The binder covered a patch of helices and loops on an XRE family transcriptional regulator, where a proline, a leucine and a tryptophan lay among charged side chains and exposed backbone groups.

The target sequence was: MTLSEFFKSATPDERHRLAAACETSSEYLRHCVAKRRKPSPELARKLCAAEPRFTLAELRPDLWAYNSPNEASS

The starting design, a minibinder of 71 residues, was: SVMMKFMRIQMLLNRMKGAESEDEAVRYYAQVHKLLEELRDIADSPRLEREIDRAEEEAIRIFREVLARLA

Predicted structure:
């Protein structure tokens, strides 16, 4: 699940609860949906903890997307 | 100042290179991320925007290298 998908169905209260659980604001998350900001890996982890349908690879593909053999095989 | 923020970013990136866990790398990245956002908020030229982008790209490369090393 992406932030954009979450925001399509979430009420303002649900957005604020998610933001509060992640120690951020719903406005900051809206900027992430608009791609004006990227969530930090710390925020991405908090998002996944608060809403398990999120994945790190979908929130930050540049950091966690599985497309590197070295990352998989080490 | 702008210069001081970039100097702090470089210091944090050097520390992240030596991270012994993903949690440690995430904590250093969080500090770099905050500094990059502060710089974007005050950026007033395409040159400064390119420097911010370059530093972000470096942070991403270092983070991925650390995760690959720890894996």
């Amino acid at each position: 699940m992406t932030l954009s998908e979450f925001f399509k169905s979430a009420t303002p209260d649900e957005r604020h609860r998610l933001a509060a659980a992640c120690e951020t604001s719903s406005e900051y998350l809206r900027h992430c949906v608009a791609k004006r900001r990227k969530p930090s890996p710390e925020l991405a982890r908090k998002l996944c903890a608060a809403e398990p349908r999120f994945t790190l690879a979908e929130l930050r593909p540049d950091l966690w997307a599985y497309n590197s053999p070295n990352e998989a095989s080490s | 100042s702008v210069m001081m923020k970039f100097m702090r970013i470089q210091m944090l990136l050097n520390r992240m290179k030596g991270a012994e866990s993903e949690d440690e790398a995430v904590r250093y990245y969080a500090q770099v991320h905050k500094l990059l956002e502060e710089l974007r908020d005050i950026a007033d030229s395409p040159r400064l925007e390119r420097e911010i982008d370059r530093a972000e790209e470096e942070a991403i490369r270092i983070f991925r290298e650390v995760l690959a090393r720890l894996a």

All structures and outcomes described here are a structural model's predictions, plausible but untested by experiment.

The binder's second helix ran past target Tyr28 and the stretch from Arg37 to Arg45, while its third helix covered target Asp62, Leu63 and Trp64. Each new design was made from, and compared with, the best binder so far, called the working design.

The first design changed Glu37 to Asn and Arg40 to Gln. Binder Glu37 had hydrogen-bonded to target Tyr28 and rested against both it and target Arg37, whereas Arg40 had no lasting partner. The result was inferior by the score. Asn37 only grazed those residues, and binder His33 also lost a hydrogen bond to target Tyr28. The shorter side chain may have lacked the necessary reach.

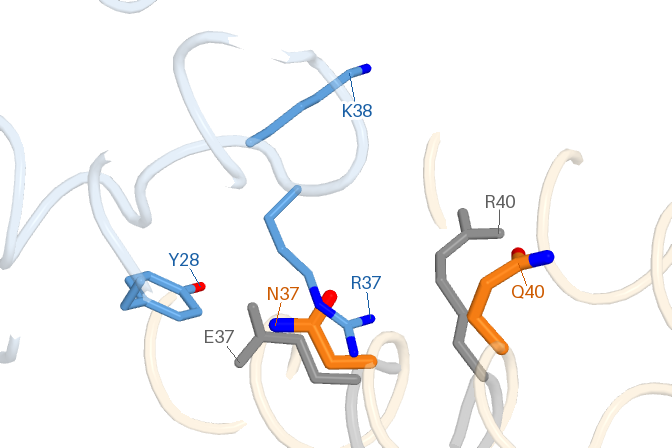
Glu37 to Asn and Arg40 to Gln, with old side chains in gray, new ones in orange, and target Tyr28, Arg37 and Lys38 in blue. These views use one predicted model apiece and draw its polar contacts as dashes; the discussion ignores those that don't recur across predictions.

Tyr29 to Glu was paired with His33 to Asn. The tyrosine had lain on target Pro41 and hydrogen-bonded to Arg60; the histidine had touched target Ser40 and hydrogen-bonded to Tyr28 and the Lys38 backbone. This pair was computed to be unfavorable. Only the Pro41 and Ser40 contacts survived, suggesting that the missing hydrogen bonds mattered.

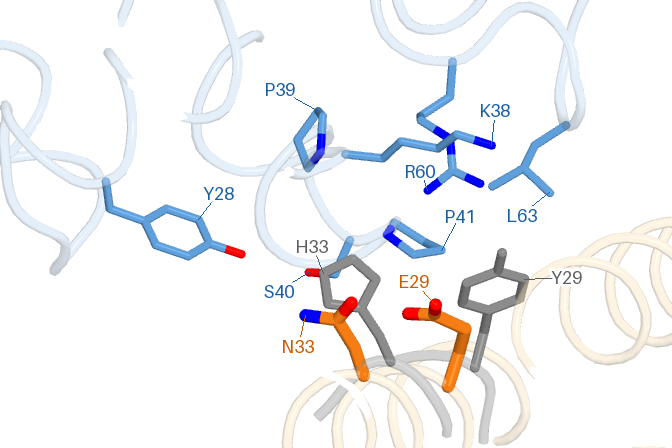
Tyr29 to Glu and His33 to Asn, beside target Tyr28, Lys38, Ser40, Pro41 and Arg60.

Next came Phe63 to Arg and Ala71 to Asn. Binder Phe63 had nestled against target Pro41, Leu63 and Trp64, while the terminal alanine made no regular contact. By the score, the design was far inferior, and the model could not place it reliably on the target. A charge introduced into a hydrophobic patch was the likelier cause.

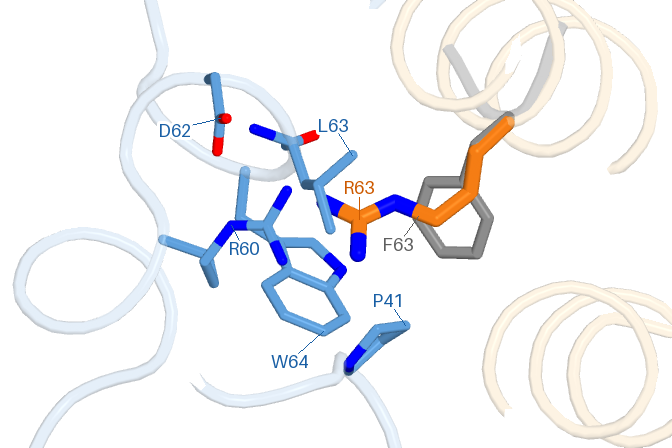
Phe63 to Arg, overlaid on the working design's pose near target Pro41, Leu63 and Trp64.

Tyr29 to Phe with His33 to Phe replaced the binder's hydrogen-bond partners for target Arg60, Tyr28 and the Lys38 backbone. The combination was computed to be unfavorable. Phe29 lay against target Pro41 and Leu63, and Phe33 against target Ser40, but nonpolar contact apparently did not make up for the lost bonds.

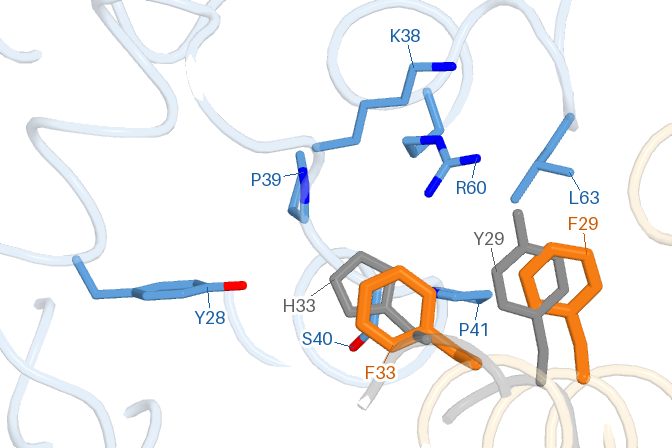
Tyr29 to Phe and His33 to Phe, with target Tyr28, Ser40, Pro41, Arg60 and Leu63.

Another design combined Tyr29 to Phe with Ala30 to Gly, editing the tyrosine that met target Pro41 and Arg60 and the alanine that touched target Glu42. It was about level by the score and was not kept. Phe29 contacted target Pro41 and Leu63, Gly30 hardly reached Glu42, and binder Phe63 left Pro41. The tyrosine hydroxyl seemed dispensable here, perhaps offset by the added Leu63 contact.

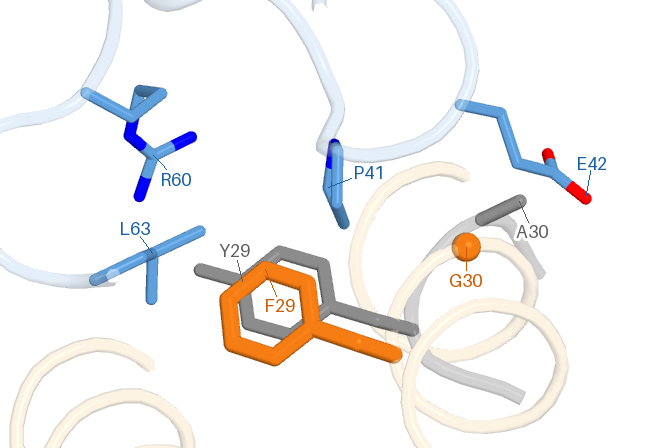
Tyr29 to Phe and Ala30 to Gly, near target Pro41, Glu42, Arg60 and Leu63.

His33 to Phe was then made alone, at the position facing target Tyr28, Lys38 and Ser40. It was computed to be strongly unfavorable, and no dependable binding arrangement emerged. A larger ring without hydrogen-bonding nitrogens probably suited this polar site poorly. The contacts did not explain why the penalty was smaller alongside binder Phe29.

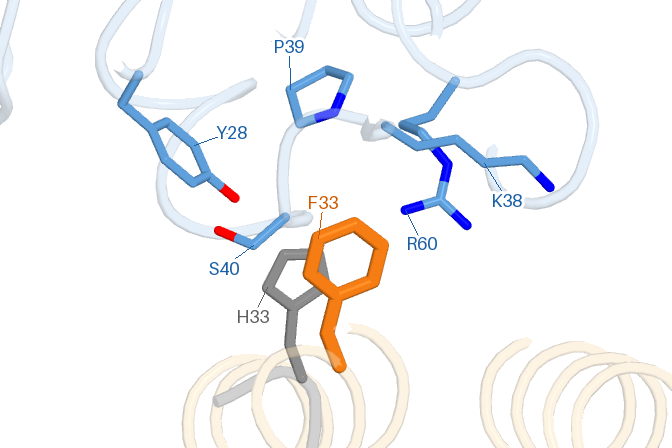
His33 to Phe, among target Tyr28, Lys38, Pro39 and Ser40.

Tyr29 to Asp, another single edit, replaced the ring that covered target Pro41 and reached Arg60. This design was far inferior by the score, and its placement was uncertain. Since phenylalanine had been tolerated in one pairing, the likely problem was exchanging an aromatic surface for a short, charged group.

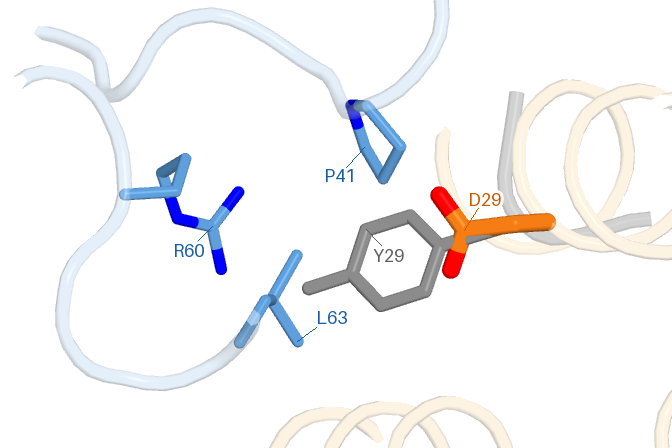
Tyr29 to Asp, beside target Pro41, Arg60 and Leu63.

Ala30 to Asp came with His33 to Thr. The alanine had touched target Glu42, and the histidine had engaged target Tyr28, Lys38 and Ser40. Superior by the score, this became the working design. Asp30 hydrogen-bonded to target Ser40, Thr33 rested on the same serine, and binder Glu56 gained contact with target Lys38. Ser40 lay just ahead of a target helix, and a carboxylate often suits such a spot, where hydroxyl and backbone NH groups can donate hydrogen bonds.

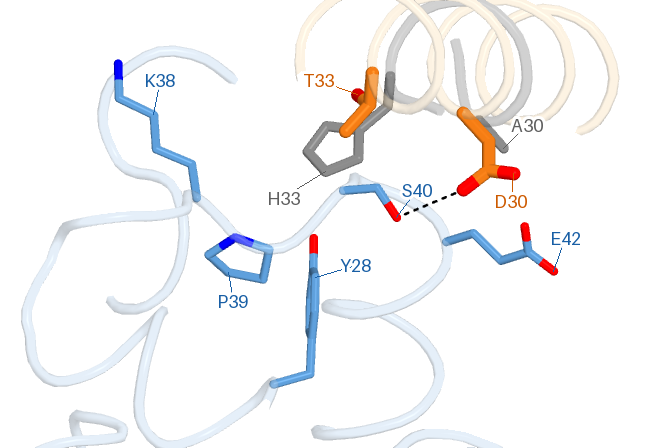
Ala30 to Asp and His33 to Thr, with target Tyr28, Lys38, Ser40 and Glu42.

Thr33 to His restored the original residue where threonine had touched only target Ser40. The edit was computed to be favorable and was carried forward. His33 lay against target Lys38 and Ser40 and regained its bond to the Lys38 backbone, a plausible source of the gain. Binder Glu22 also bonded to target Trp64, although binder Glu37, Glu56 and Phe63 lost some contact. The working design now differed from the start only by Asp30, so that edit was beneficial on its own and had apparently masked the cost of threonine.

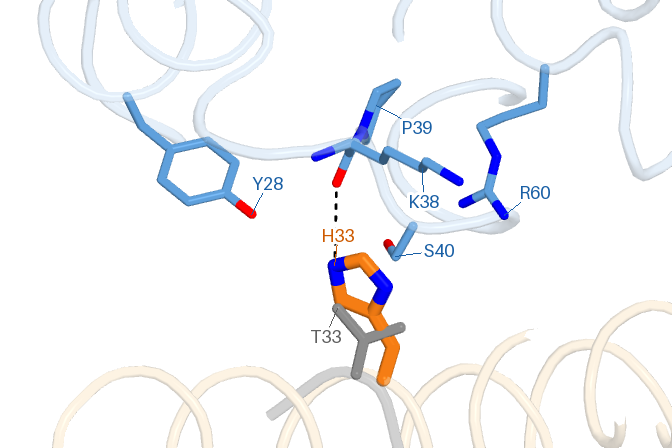
Thr33 to His, near target Tyr28, Lys38, Pro39 and Ser40.

Val26 to Phe and Arg64 to Lys followed. The valine had fitted against target Pro41, Glu42 and Arg45; the arginine had touched target Leu63 and hydrogen-bonded to the backbone of Asp62 and Ala65. The score marked this design as far inferior. Phe26 traded target Glu42 for Trp64, binder Glu22 and Phe63 lost hold of that tryptophan, and Lys64 merely brushed target Asp62. Either crowding by the ring or loss of the backbone bonds could have been responsible.

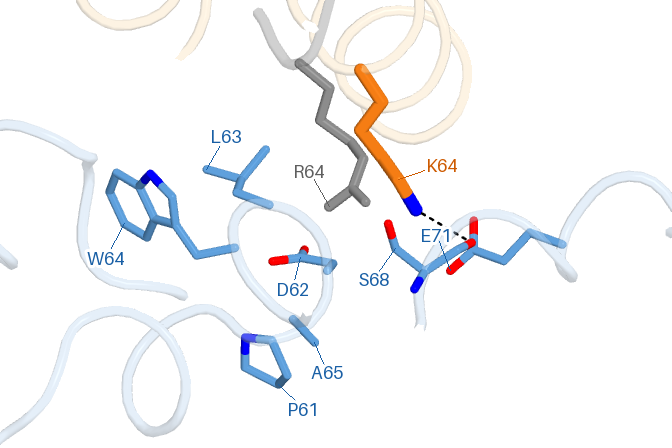
Arg64 to Lys, beside target Asp62, Leu63, Trp64 and Ala65.

Glu37 to Gln with Arg64 to Trp altered the binder's links to target Tyr28 and to the backbone of Asp62 and Ala65. Together they were computed to be highly unfavorable. Gln37 left Tyr28 for target Arg37. The new tryptophan bonded to the backbone of target Asp62 and Leu63 and reached Tyr66, but binder Glu56 now sat near the like-charged Asp62. That repulsion and the lost Tyr28 bond may have outweighed the added contact.

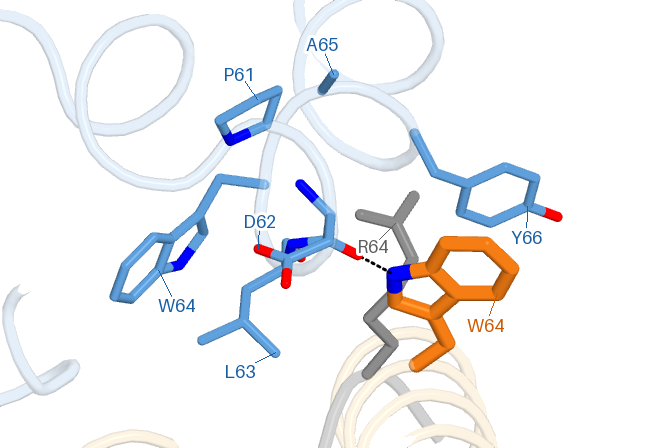
Arg64 to Trp, with target Asp62, Leu63, Ala65 and Tyr66.

Tyr29 to Arg was combined with Arg40 to Ala. In the working design, the tyrosine covered target Pro41 and Leu63 and bonded to Arg60, while binder Arg40 only skimmed target Arg37. The outcome was far inferior by the score, with no trustworthy position for the binder. As with the acids tried earlier, a charge at binder position 29 probably suited the hydrophobic surface poorly, and target Arg60 may have repelled this one.

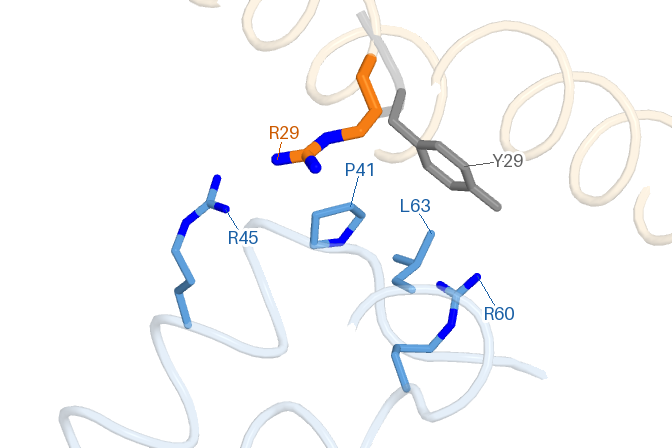
Tyr29 to Arg, near target Pro41, Arg45, Arg60 and Leu63.

His33 to Leu replaced the ring that touched target Ser40 and bonded to the Lys38 backbone. The change was computed to be strongly unfavorable. Leu33 kept only Ser40, and contacts shifted elsewhere, with binder Glu22 releasing target Trp64. Like threonine, leucine failed to make the backbone bond, supporting the idea that histidine offered both suitable reach and a hydrogen-bond donor.

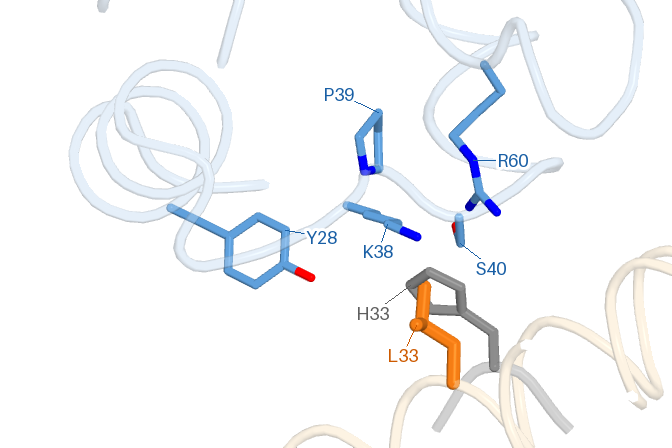
His33 to Leu, among target Tyr28, Lys38, Pro39 and Ser40.

Asp41 to Phe and Ile60 to Glu edited, respectively, a salt bridge to target Arg37 and a contact with target Asp62 and Leu63. By the score, this was a far inferior design. Phe41 found no stable partner, and binder Asp30 lost its bond to target Ser40. Glu60 formed salt bridges with target Lys38 and Arg60 but lay close to the negative Asp62. The new charge pairs apparently could not repay the losses and repulsion.

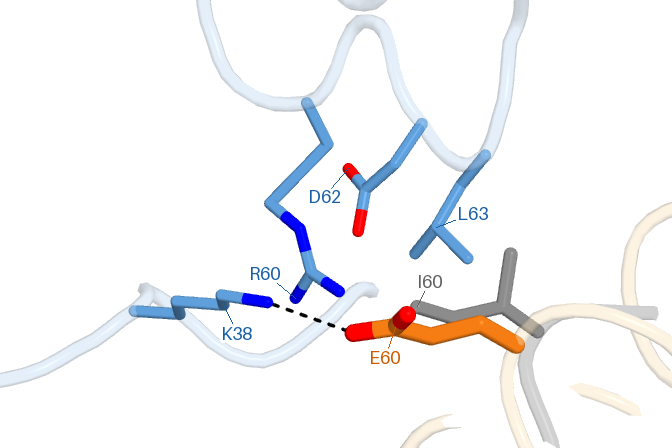
Ile60 to Glu, beside target Lys38, Arg60, Asp62 and Leu63.

Glu37 to Gln and Ile60 to Gln placed amides where the glutamate had bonded to target Tyr28 and the isoleucine had covered target Asp62 and Leu63. The pair was computed to be very unfavorable. Gln37 bonded to target Arg37 instead, while Gln60 kept the isoleucine's neighbors and added a bond to Asp62. Leaving Tyr28, or putting a polar group against Leu63, may have cost more than these bonds returned.

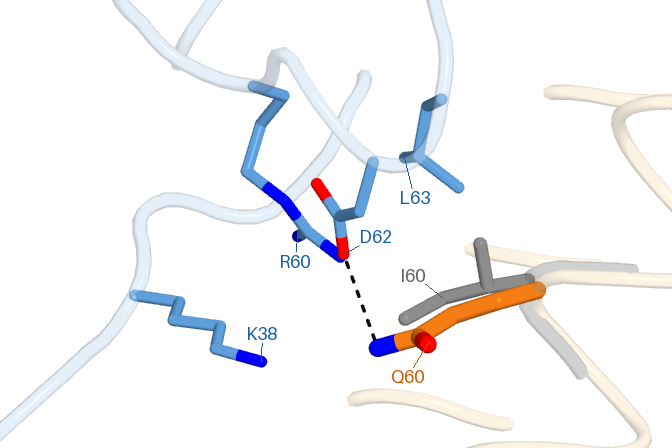
Ile60 to Gln, with target Lys38, Arg60, Asp62 and Leu63.

Arg64 to Ser was made with Leu67 to Ala. The arginine had held the target backbone at Asp62 and Ala65, and the leucine had lightly touched target Leu63 and Trp64. The design was inferior by the score. Ser64 and, faintly, Ala67 still met Leu63, but the backbone bonds disappeared, as did the bond from binder Tyr29 to target Arg60. Serine was probably too short to stand in for arginine.

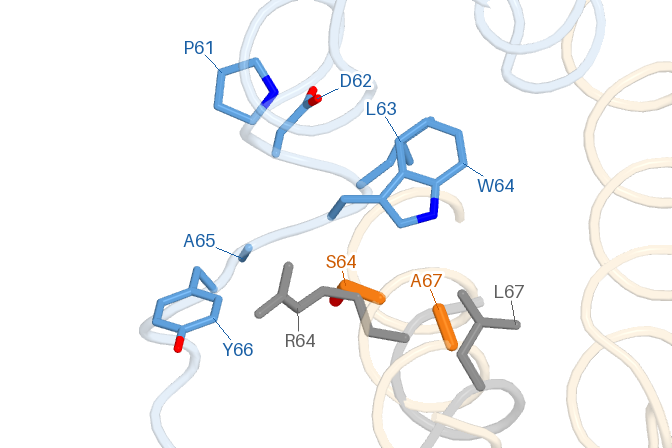
Arg64 to Ser and Leu67 to Ala, near target Asp62, Leu63, Trp64 and Ala65.

Val26 to Ile was joined by Ala68 to Arg. The valine had sat against target Pro41, Glu42 and Arg45, while the alanine had no consistent partner. These edits were computed to be favorable and were kept. Ile26 met the same residues, and Arg68 made no lasting contact either. Isoleucine may have filled the site more snugly, but the contacts did not reveal which edit helped.

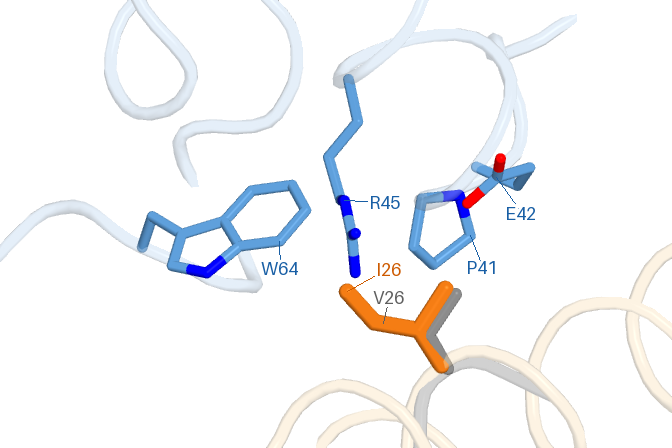
Val26 to Ile, beside target Pro41, Glu42, Arg45 and Trp64.

The best design overall carried Val26 to Ile, Ala30 to Asp and Ala68 to Arg. It was far superior to the start by the score, and its interface was predicted with confidence.

Its sequence was: SVMMKFMRIQMLLNRMKGAESEDEAIRYYDQVHKLLEELRDIADSPRLEREIDRAEEEAIRIFREVLRRLA

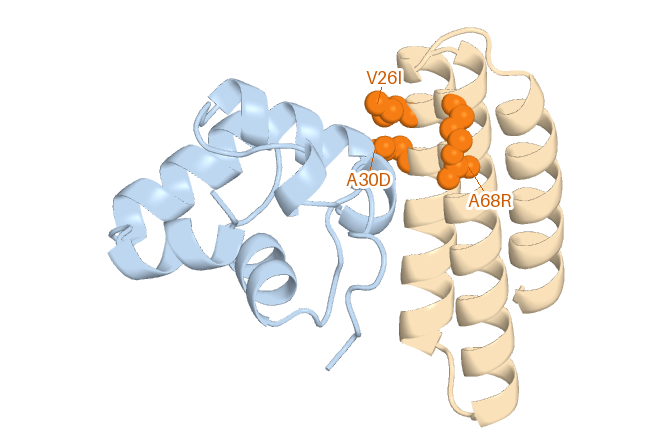
The final complex, with the target in pale blue, the binder in pale orange, and side chains that differ from the start as orange spheres.

Against this target, the predictions favored hydrophobic cover for Pro41, Leu63 and Trp64. The binder supplied it with a branched aliphatic residue at position 26, aromatic rings at 29 and 63, and isoleucine at 60. Around that center, the best-supported polar choices were binder Asp30 for target Ser40 and the Glu42 backbone, and binder His33 for the target's Lys38 backbone. Paired edits also argued for keeping binder Glu37 on target Tyr28 and binder Arg64 on the backbone of target Asp62 and Ala65. Binder Asp23, Asp41 and Glu56 completed the interface with salt bridges to target Arg45, Arg37 and Lys38, respectively, though none was tested alone.

The predictions disfavored charge at binder position 29 and replacement of His33. Less certainly, because the edits came in pairs, they disfavored a bulky ring at 26, polar residues at 60 or 63, and new contacts gained at the expense of existing hydrogen bonds.